# Reshaping a nanobody against a Maribacter peptidylprolyl isomerase

The surface that this nanobody covered on the Maribacter peptidylprolyl isomerase was largely helical, with hydrophobic side chains lying among charged and polar ones. All structures and binding effects described here were computed, and none was measured.

Target sequence: MKQLILLFGLLLTVQVSTANVTFQDGDGVIKAKAKELTKKYKAELGLDEAQTAKFETIVANYMMKKSKAKGANISDGDKAVMIKQLSIQESEDIEDVLSKSQYKKYLKAKMKLQP

Starting nanobody: QLQLVESGGGLVQPGGSLRLSCEASGFISRINLMAWYRQAPGKQRELVAFITNDGFTDYADSVKGRFTISRDNAKNTVYLQMNSLRPEDTAIYYCAKLGRDRRGNFQFYWGKGTPVTVSS

Predicted structure:
């Protein structure tokens, strides 16, 4: 089977979409921080396992985007605007993962967990 | 299609006041950040102030205490009240909306600008 042979040769490709994310020590720190933050939200919001996985992925992606914005050679005003917009987009993406009641709790918890 | 239309610019003496308006029409996302930027001749465009739909505001240091950003969500309009104007405030003032494009990446949407001249 052509697809089965590709899957054995491309198990690294499935791993490429997840494990082969050009992961480095800096990316490892962000992923660890995202995992720890997600544990706190899981406890606070009562996330199930599917929600937890999606939540962690979203948080890790936005931590990376905010880190890149903070390190960019741009004005402090532009950094503030970009970081604030990223926080808004993070909340929109998180809203799509949560129930309505969980999202209300998320917004309150965010003030303490992601000042 | 999102459109941003600025108005209220003009010529004013130092110490004077102007009120800029920016009306948004077309597609408007549920969560938005609206900003005023300005660009003086020969200079880079710089942030003046921004406001979120839940009322958070922030200002460039150069305008703090003199400028006030506000919004009227019912009219989809953002305002910039500019008091104690100085010659260095002379610029084209741009309204901007920040959101995401179709791929979900960070995107600026710009108005055409309204000129403000503060005569020295």
């Amino acid at each position: 089977m052509k697809q089965l042979i590709l899957l054995f040769g491309l198990l690294l490709t499935v791993q490429v979409s997840t494990a082969n994310v050009t992961f480095q020590d800096g990316d490892g720190v962000i992923k660890a921080k995202a995992k720890e933050l997600t544990k706190k939200y899981k406890a606070e919001l009562g996330l199930d396992e599917a929600q937890t996985a999606k939540f962690e992925t979203i948080v890790a992606n936005y931590m990376m985007k905010k880190s890149k914005a903070k390190g960019a050679n741009i004005s402090d005003g532009d950094k503030a605007v970009m970081i604030k917009q990223l926080s808004i987009q993070e909340s929109e993406d998180i809203e799509d993962v949560l129930s309505k009641s969980q999202y209300k709790k998320y917004l309150k918890a965010k003030m303490k967990l992601q000042p | 299609q999102l459109q941003l239309v600025e108005s209220g610019g003009g010529l004013v003496q130092p110490g004077g006041s102007l009120r800029l308006s920016c009306e948004a029409s077309g597609f408007i996302s549920r969560i938005n950040l609206m900003a005023w930027y300005r660009q003086a001749p020969g200079k880079q465009r710089e942030l003046v102030a921004f406001i979120t739909n839940d009322g958070f505001t922030d200002y460039a240091d150069s305008v703090k205490g003199r400028f006030t950003i506000s919004r009227d969500n019912a009219k989809n309009t953002v305002y910039l009240q500019m008091n104690s104007l100085r010659p260095e405030d002379t610029a084209i003032y741009y309204c901007a909306k920040l959101g995401r494009d179709r791929r979900g990446n960070f995107q600026f949407y710009w108005g055409k600008g309204t000129p403000v001249t503060v005569s020295s």

Residues are numbered sequentially along each chain, without an antibody numbering scheme. In the starting model, the nanobody's binding loops (CDR1, CDR2 and CDR3) lay across target Val81, Lys84, Gln85 and Ile88 and reached an acidic patch formed by Glu92, Asp93 and Glu95. A script chose the substitutions, making each variant from the best design so far, called the parent sequence.

## L98G, G104R and Q107Y

All three substitutions fell in CDR3. Leu98 had rested against target Val81 and Gln85, Gly104 had grazed target Gln89, and Gln107 had lacked a steady partner. With these changes, predicted engagement with the target was enhanced, and the variant became the parent sequence.

The binder shifted, and its Ile31 left target Ile88. Gly98 only brushed target Gln85, Tyr107 skimmed target Leu7, and Arg104 made no lasting contact. These sparse contacts did not explain the gain.

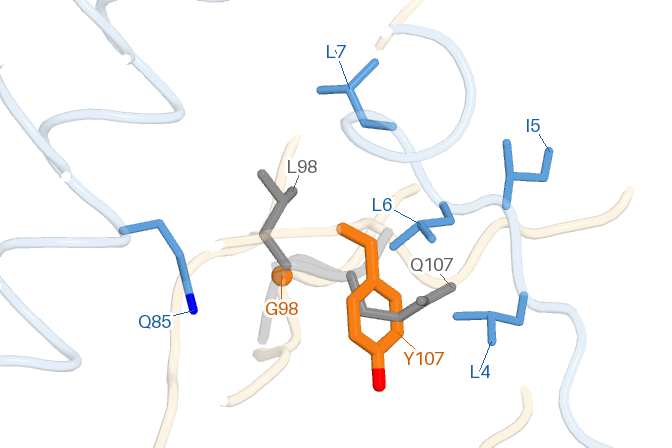
Q107Y and L98G near target Leu7 and Gln85, with the old binder laid onto the new pose, old side chains in gray, new ones in orange and target residues in blue. The close-ups each come from a single predicted structure, whose polar contacts are dashed; the text counts only contacts that most of the models share.

## T52Y, R102T and F106R

Thr52 in CDR2 had lain against target Lys84. In CDR3, Arg102 had no regular partner, while Phe106 had leaned on target Gln85. Adding these substitutions was predicted to make binding much weaker, so the parent sequence stayed.

The variant could not be placed reliably on the target. Tyrosine may have crowded position 52, or arginine may have been a poor replacement for a nonpolar ring at 106.

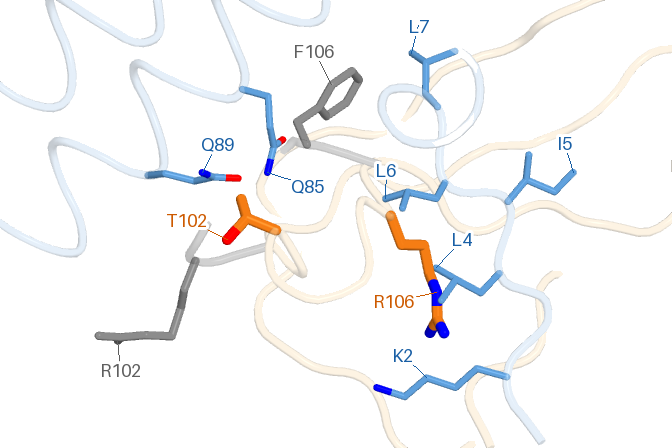
F106R and R102T, overlaid on the earlier pose, with target Leu4 to Leu7, Gln85 and Gln89.

## N105D and F106M

In CDR3, Asn105 had lightly touched target Gln15, and Phe106 had packed against target Gln85. Under this pair, modelled binding was far worse, and the variant was dropped.

No dependable pose emerged. Methionine is hydrophobic but lacks a flat, rigid face, which may have mattered at 106, although the new charge at 105 could also have contributed.

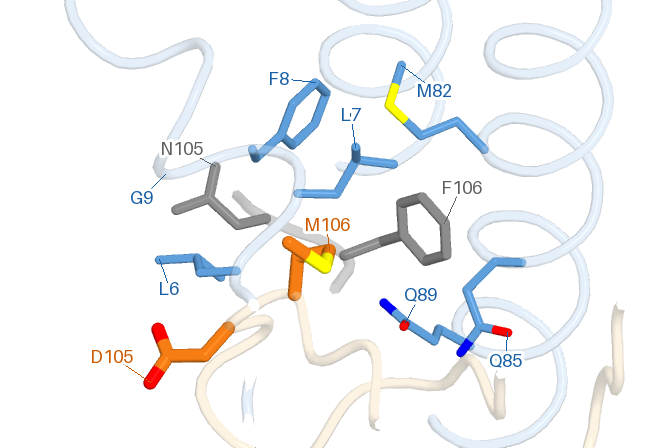
F106M and N105D, overlaid on the earlier pose, with target Met82, Gln85 and Gln89.

## F50Y, T52D and Y109D

Phe50 in CDR2 had covered target Ala80, Val81 and Lys84, sharing that lysine with Thr52. Tyr109 in CDR3 had just reached target Gln3. The model suggested that these substitutions left affinity far lower than before, and they were discarded.

In a shifted pose, Tyr50 lost target Ala80, Asp52 formed a salt bridge with target Lys84, and Asp109 grazed target Lys2. Binder Ile31 replaced Leu33 against target Ile88. Burying polar groups strips away their water, a cost the new salt bridge may not have repaid.

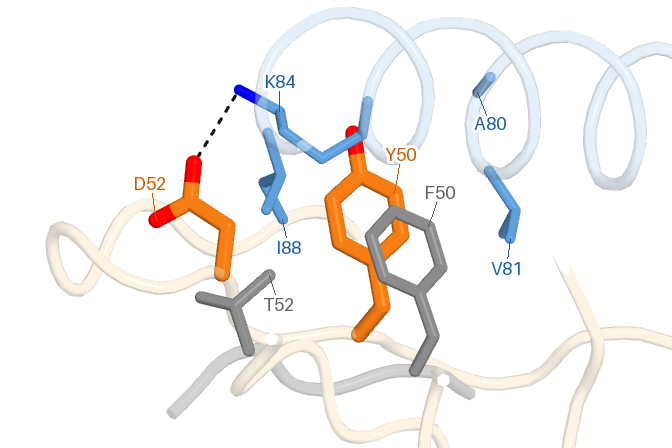
F50Y and T52D beside target Ala80, Val81, Lys84 and Ile88.

## L33Y, R100G and F108M

Leu33 in CDR1 had sat against target Lys84, Gln85 and Ile88. In CDR3, Phe108 had touched target Val81, while Arg100 had hydrogen-bonded to target Tyr62, lain along Gln89 and formed salt bridges with Glu92 and Asp93. In short, the prediction was much worse binding, and the parent sequence was retained.

The binder found no convincing placement. Glycine removed a side chain suited to the acidic patch, and tyrosine may have been too bulky at 33.

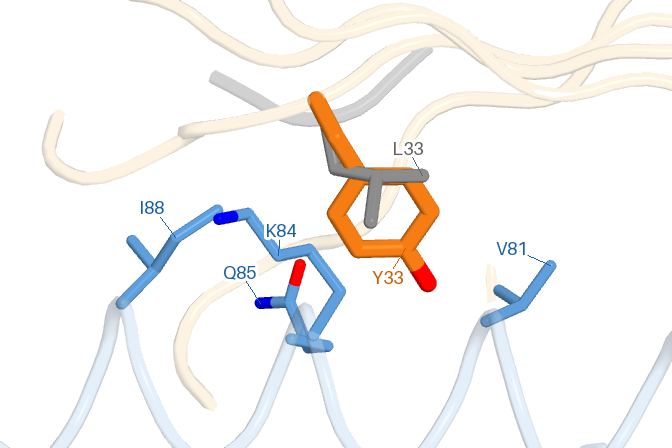
L33Y, overlaid on the earlier pose, with target Val81, Lys84, Gln85 and Ile88.

## D58Y and F108M

Asp58 in CDR2 had made only glancing contact with target Ala80, and Phe108 had rested on target Val81. Once the binder took on both substitutions, its predicted engagement improved, and this variant became the parent sequence.

Tyr58 lay against target Gly77 and Ala80, while Met108 kept the contact with target Val81. The pose moved, bringing binder Ile31 onto target Ile88 in place of Leu33. Glycine and alanine leave a helix surface open to a broad ring, so Tyr58 plausibly helped, though neither substitution was tested alone.

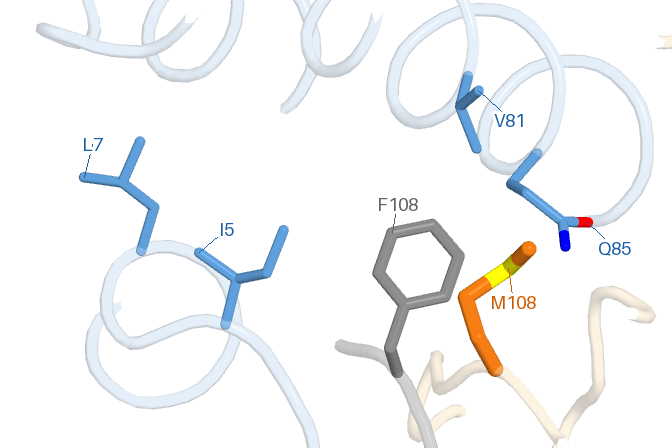
F108M with target Ile5, Leu7, Val81 and Gln85.

## T52V, Y58N and R100K

Thr52 had contacted target Lys84, and Tyr58 had covered target Gly77 and Ala80. Arg100 had packed against target Gln89, hydrogen-bonded to its backbone and paired with Glu92 and Asp93. These substitutions were expected to weaken binding greatly and were not kept.

As the binder shifted, Val52 touched target Lys84 and Ile88, but Asn58 scarcely reached target Ala80. Lys100 kept only the salt bridge to target Asp93. The losses at 58 and 100 may have outweighed the extra packing at 52.

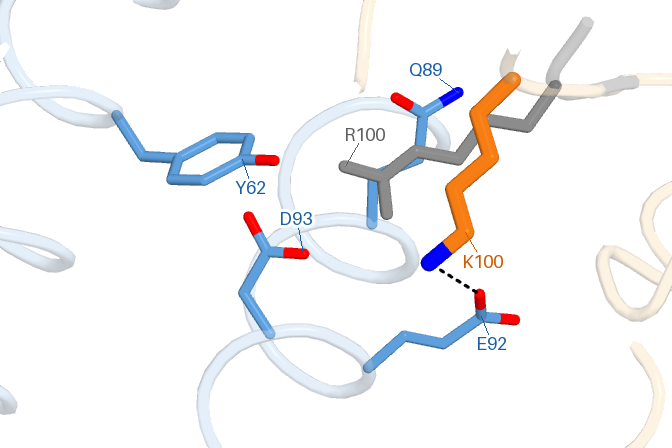
R100K with target Tyr62, Gln89, Glu92 and Asp93.

## R100K and N105D

Arg100 had engaged target Gln89, Glu92 and Asp93, while Asn105 had brushed the same glutamine. The model suggested that this pair left affinity about where it was, and the parent sequence did not change.

Lys100 held target Gln89 and Asp93 but lost Glu92 and the backbone hydrogen bond. In the adjusted pose, Asp105 met target Lys65, and binder Phe106 gained target Val81. Either lysine was an adequate replacement or the new contacts offset its cost.

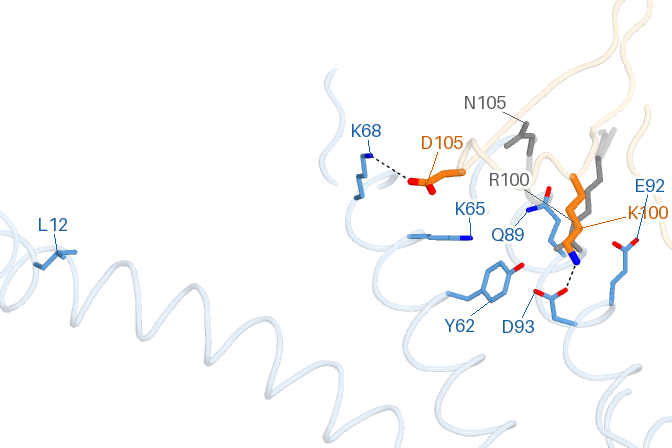
R100K and N105D with target Lys65, Gln89, Glu92 and Asp93.

## R104D, F106H and Y107I

In the parent sequence's CDR3, Arg104 had by now formed a salt bridge with target Asp93. Phe106 had covered target Met82 and Gln85, and Tyr107 had rested on target Gln3. Under these substitutions, computed binding was far worse, and the variant was set aside.

Its position on the target was uncertain. Asp104 may have been repelled by the acidic patch, and histidine offered a smaller, more polar ring at 106.

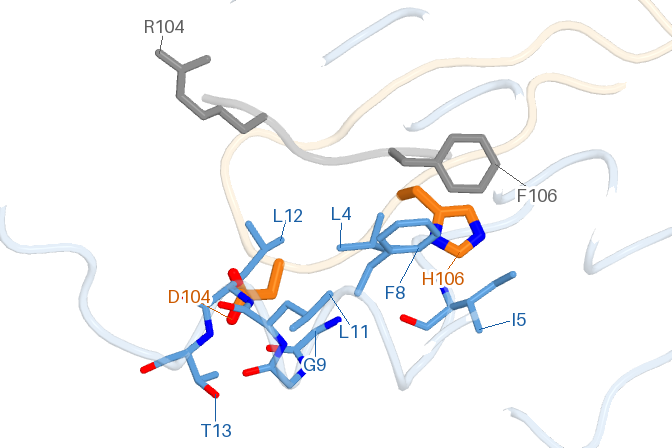
F106H and R104D, overlaid on the earlier pose, with target Leu4, Ile5 and Phe8 to Thr13.

## F50E and Y58H

The CDR2 rings of Phe50 and Tyr58 had together covered target Gly77, Ala80, Val81 and Lys84. The forecast for replacing both was much poorer binding, so neither change was kept.

No trustworthy pose was found. Despite the nearby target lysine, glutamate probably suited this mostly nonpolar patch badly, and histidine may have covered less of it than tyrosine.

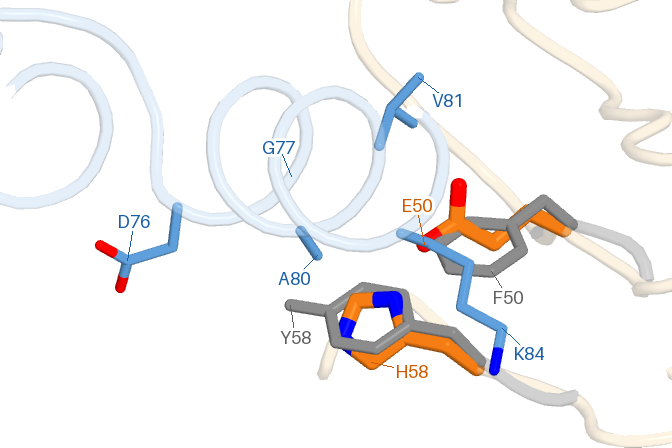
F50E and Y58H, overlaid on the earlier pose, with target Gly77, Ala80, Val81 and Lys84.

## F50I, Y58G and R104M

Phe50 and Tyr58 had covered that same patch, and Arg104 had paired with target Asp93. When the binder took on these substitutions, its predicted engagement was severely impaired, and the parent sequence stood.

Ile50 only skimmed target Val81, while Gly58 and Met104 had no stable partners. The binder moved, bringing its Leu33 and Thr52 onto target Ile88. The lost packing suggested that hydrophobicity alone was not enough at 50, though all three changes could have shared the cost.

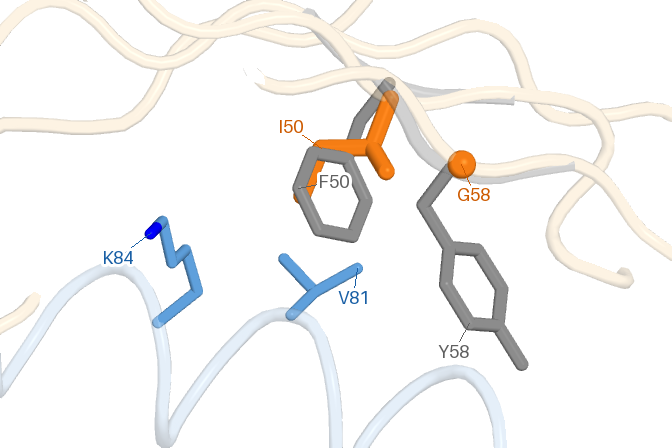
F50I and Y58G near target Val81 and Lys84, with the old binder laid onto the new pose.

## F50W and R103G

Phe50 had fitted against target Ala80, Val81 and Lys84, whereas Arg103 in CDR3 had made no consistent contact. Adding this pair was predicted to loosen binding sharply, and it was rejected.

The model settled on no clear arrangement. Tryptophan may have been too large for the site, or glycine may have made CDR3 too flexible.

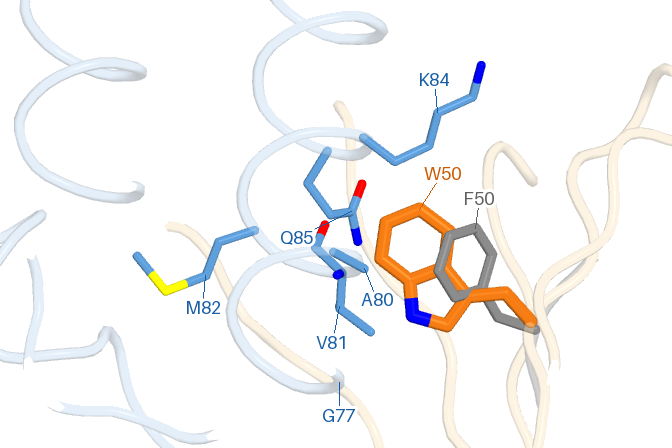
F50W, overlaid on the earlier pose, with target Ala80, Val81 and Lys84.

## I31F and R100Y

Ile31 in CDR1 had touched target Ile88, and Arg100 had reached along target Gln89 to Glu92 and Asp93. With aromatic residues at both positions, modelled binding was much worse, and the variant went no further.

The pose was unresolved. Tyrosine could not supply arginine's positive charge, a likely cost, and phenylalanine may have crowded target Ile88.

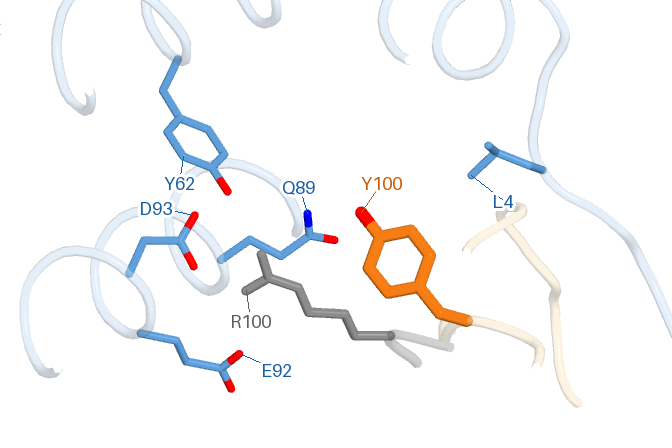
R100Y, overlaid on the earlier pose, with target Tyr62, Gln89, Glu92 and Asp93.

## T52D and M108Q

Thr52 had sat against target Lys84, and Met108 against target Val81. The model put affinity far lower after these substitutions, leaving the parent sequence in place.

There was no reliable pose to inspect. Glutamine's polar amide may have matched the valine poorly. Asp52 had also appeared in an earlier unfavorable variant, but its own effect was never isolated.

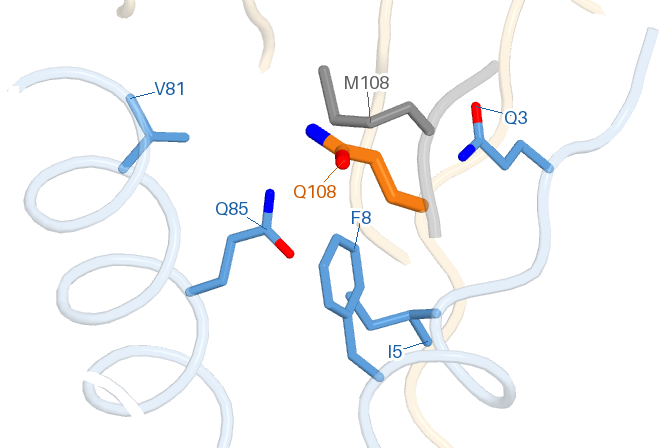
M108Q with target Ile5, Phe8, Val81 and Gln85.

## F56N and R100H

Phe56 in CDR2 had leaned on target Lys84, and Arg100 had engaged target Gln89, Glu92 and Asp93. Put briefly, binding was expected to be far worse, and the pair was discarded.

The binder could not be positioned with confidence. Asparagine lacks a ring to lay along lysine's hydrocarbon stem, and histidine is shorter than arginine and mostly uncharged, so either could have hurt.

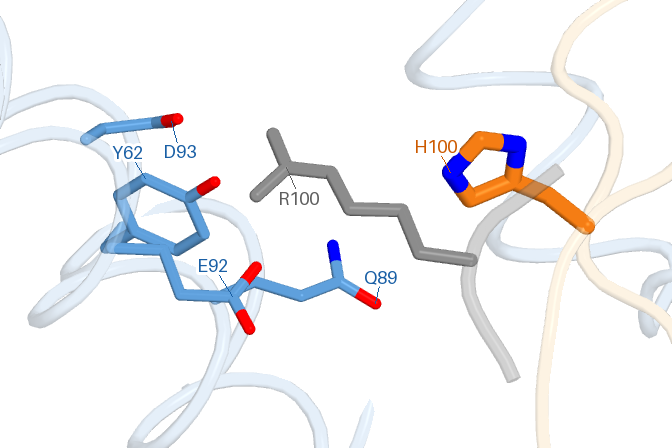
R100H, overlaid on the earlier pose, with target Tyr62, Gln89, Glu92 and Asp93.

## F56L and R104Y

Phe56 had contacted target Lys84, while Arg104 had formed a salt bridge with target Asp93. With both replaced, engagement was predicted to be greatly impaired, and the parent sequence was kept.

No well-defined complex resulted. Losing the flat ring at 56, the positive charge at 104, or both could have accounted for the decline.

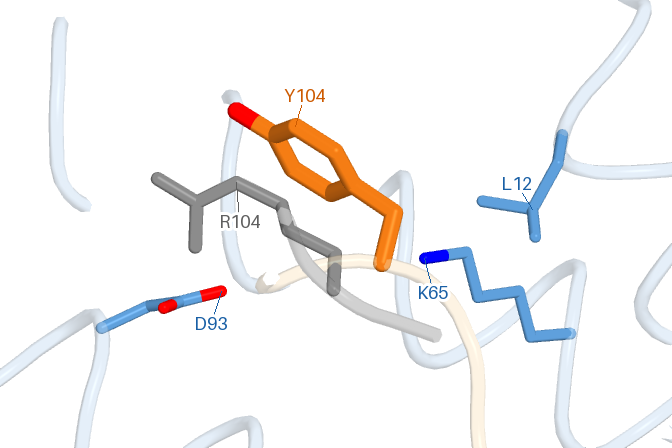
R104Y, overlaid on the earlier pose, with target Leu12, Lys65 and Asp93.

## F56L and G99R

Phe56 had rested on target Lys84, and Gly99 in CDR3 had grazed target Gln85. Adding these substitutions made computed binding much weaker, and they were not adopted.

The placement was again doubtful. Leucine at 56 was a recurring suspect, but arginine may also have distorted the loop where only a glycine had sat.

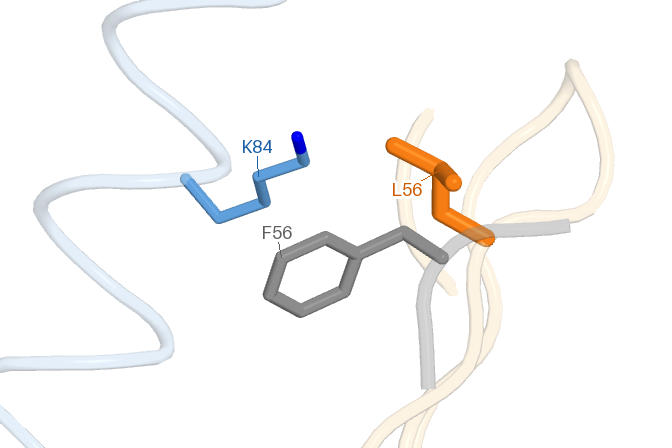
F56L beside target Lys84.

## The resulting design

The best design carried L98G, G104R and Q107Y together with D58Y and F108M. It was predicted to bind far better than the starting nanobody, with moderate confidence in its modelled interface.

Final sequence: QLQLVESGGGLVQPGGSLRLSCEASGFISRINLMAWYRQAPGKQRELVAFITNDGFTYYADSVKGRFTISRDNAKNTVYLQMNSLRPEDTAIYYCAKGGRDRRRNFYMYWGKGTPVTVSS

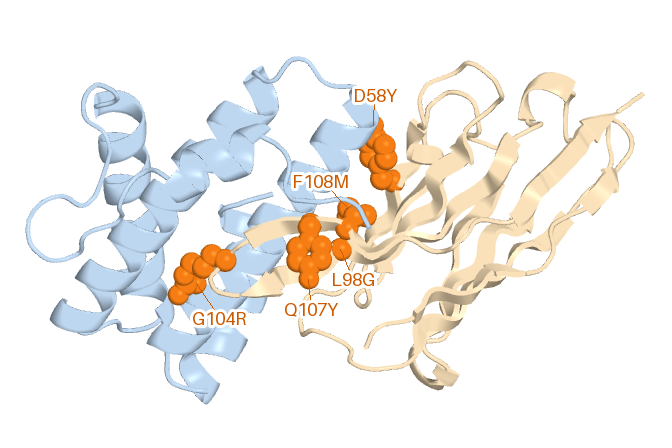
The whole final complex, with the target in pale blue, the binder in pale orange and side chains that differ from the start as orange spheres.

## What this target wants from a binder

Because substitutions always came in groups, preferences at single positions remained inferences. The predictions favored aromatic rings along the target helix: binder Tyr58 over Gly77 and Ala80, binder Phe50 over Ala80, Val81 and Lys84, binder Phe56 against Lys84, and binder Phe106 against Met82 and Gln85. They also favored long, positive side chains at binder positions 100 and 104, facing the acidic patch. Lysine was tolerated at 100 alongside N105D.

Around these, the preferred binder had a small threonine at 52, glycines at 98 and 99, and hydrophobic Ile31, Leu33 and Met108, while its Tyr107 reached target Gln3. Other contacts persisted without being tested: binder Arg30 with target Glu95, framework Tyr37 with target Asp78, and framework Leu47 with target Gly77 and Val81.

The predictions argued against replacing the rings at 50, 56, 58 and 106, even with similar residues. They also disfavored variants that changed Thr52, made position 108 polar, or removed the positive charge at 100 or 104.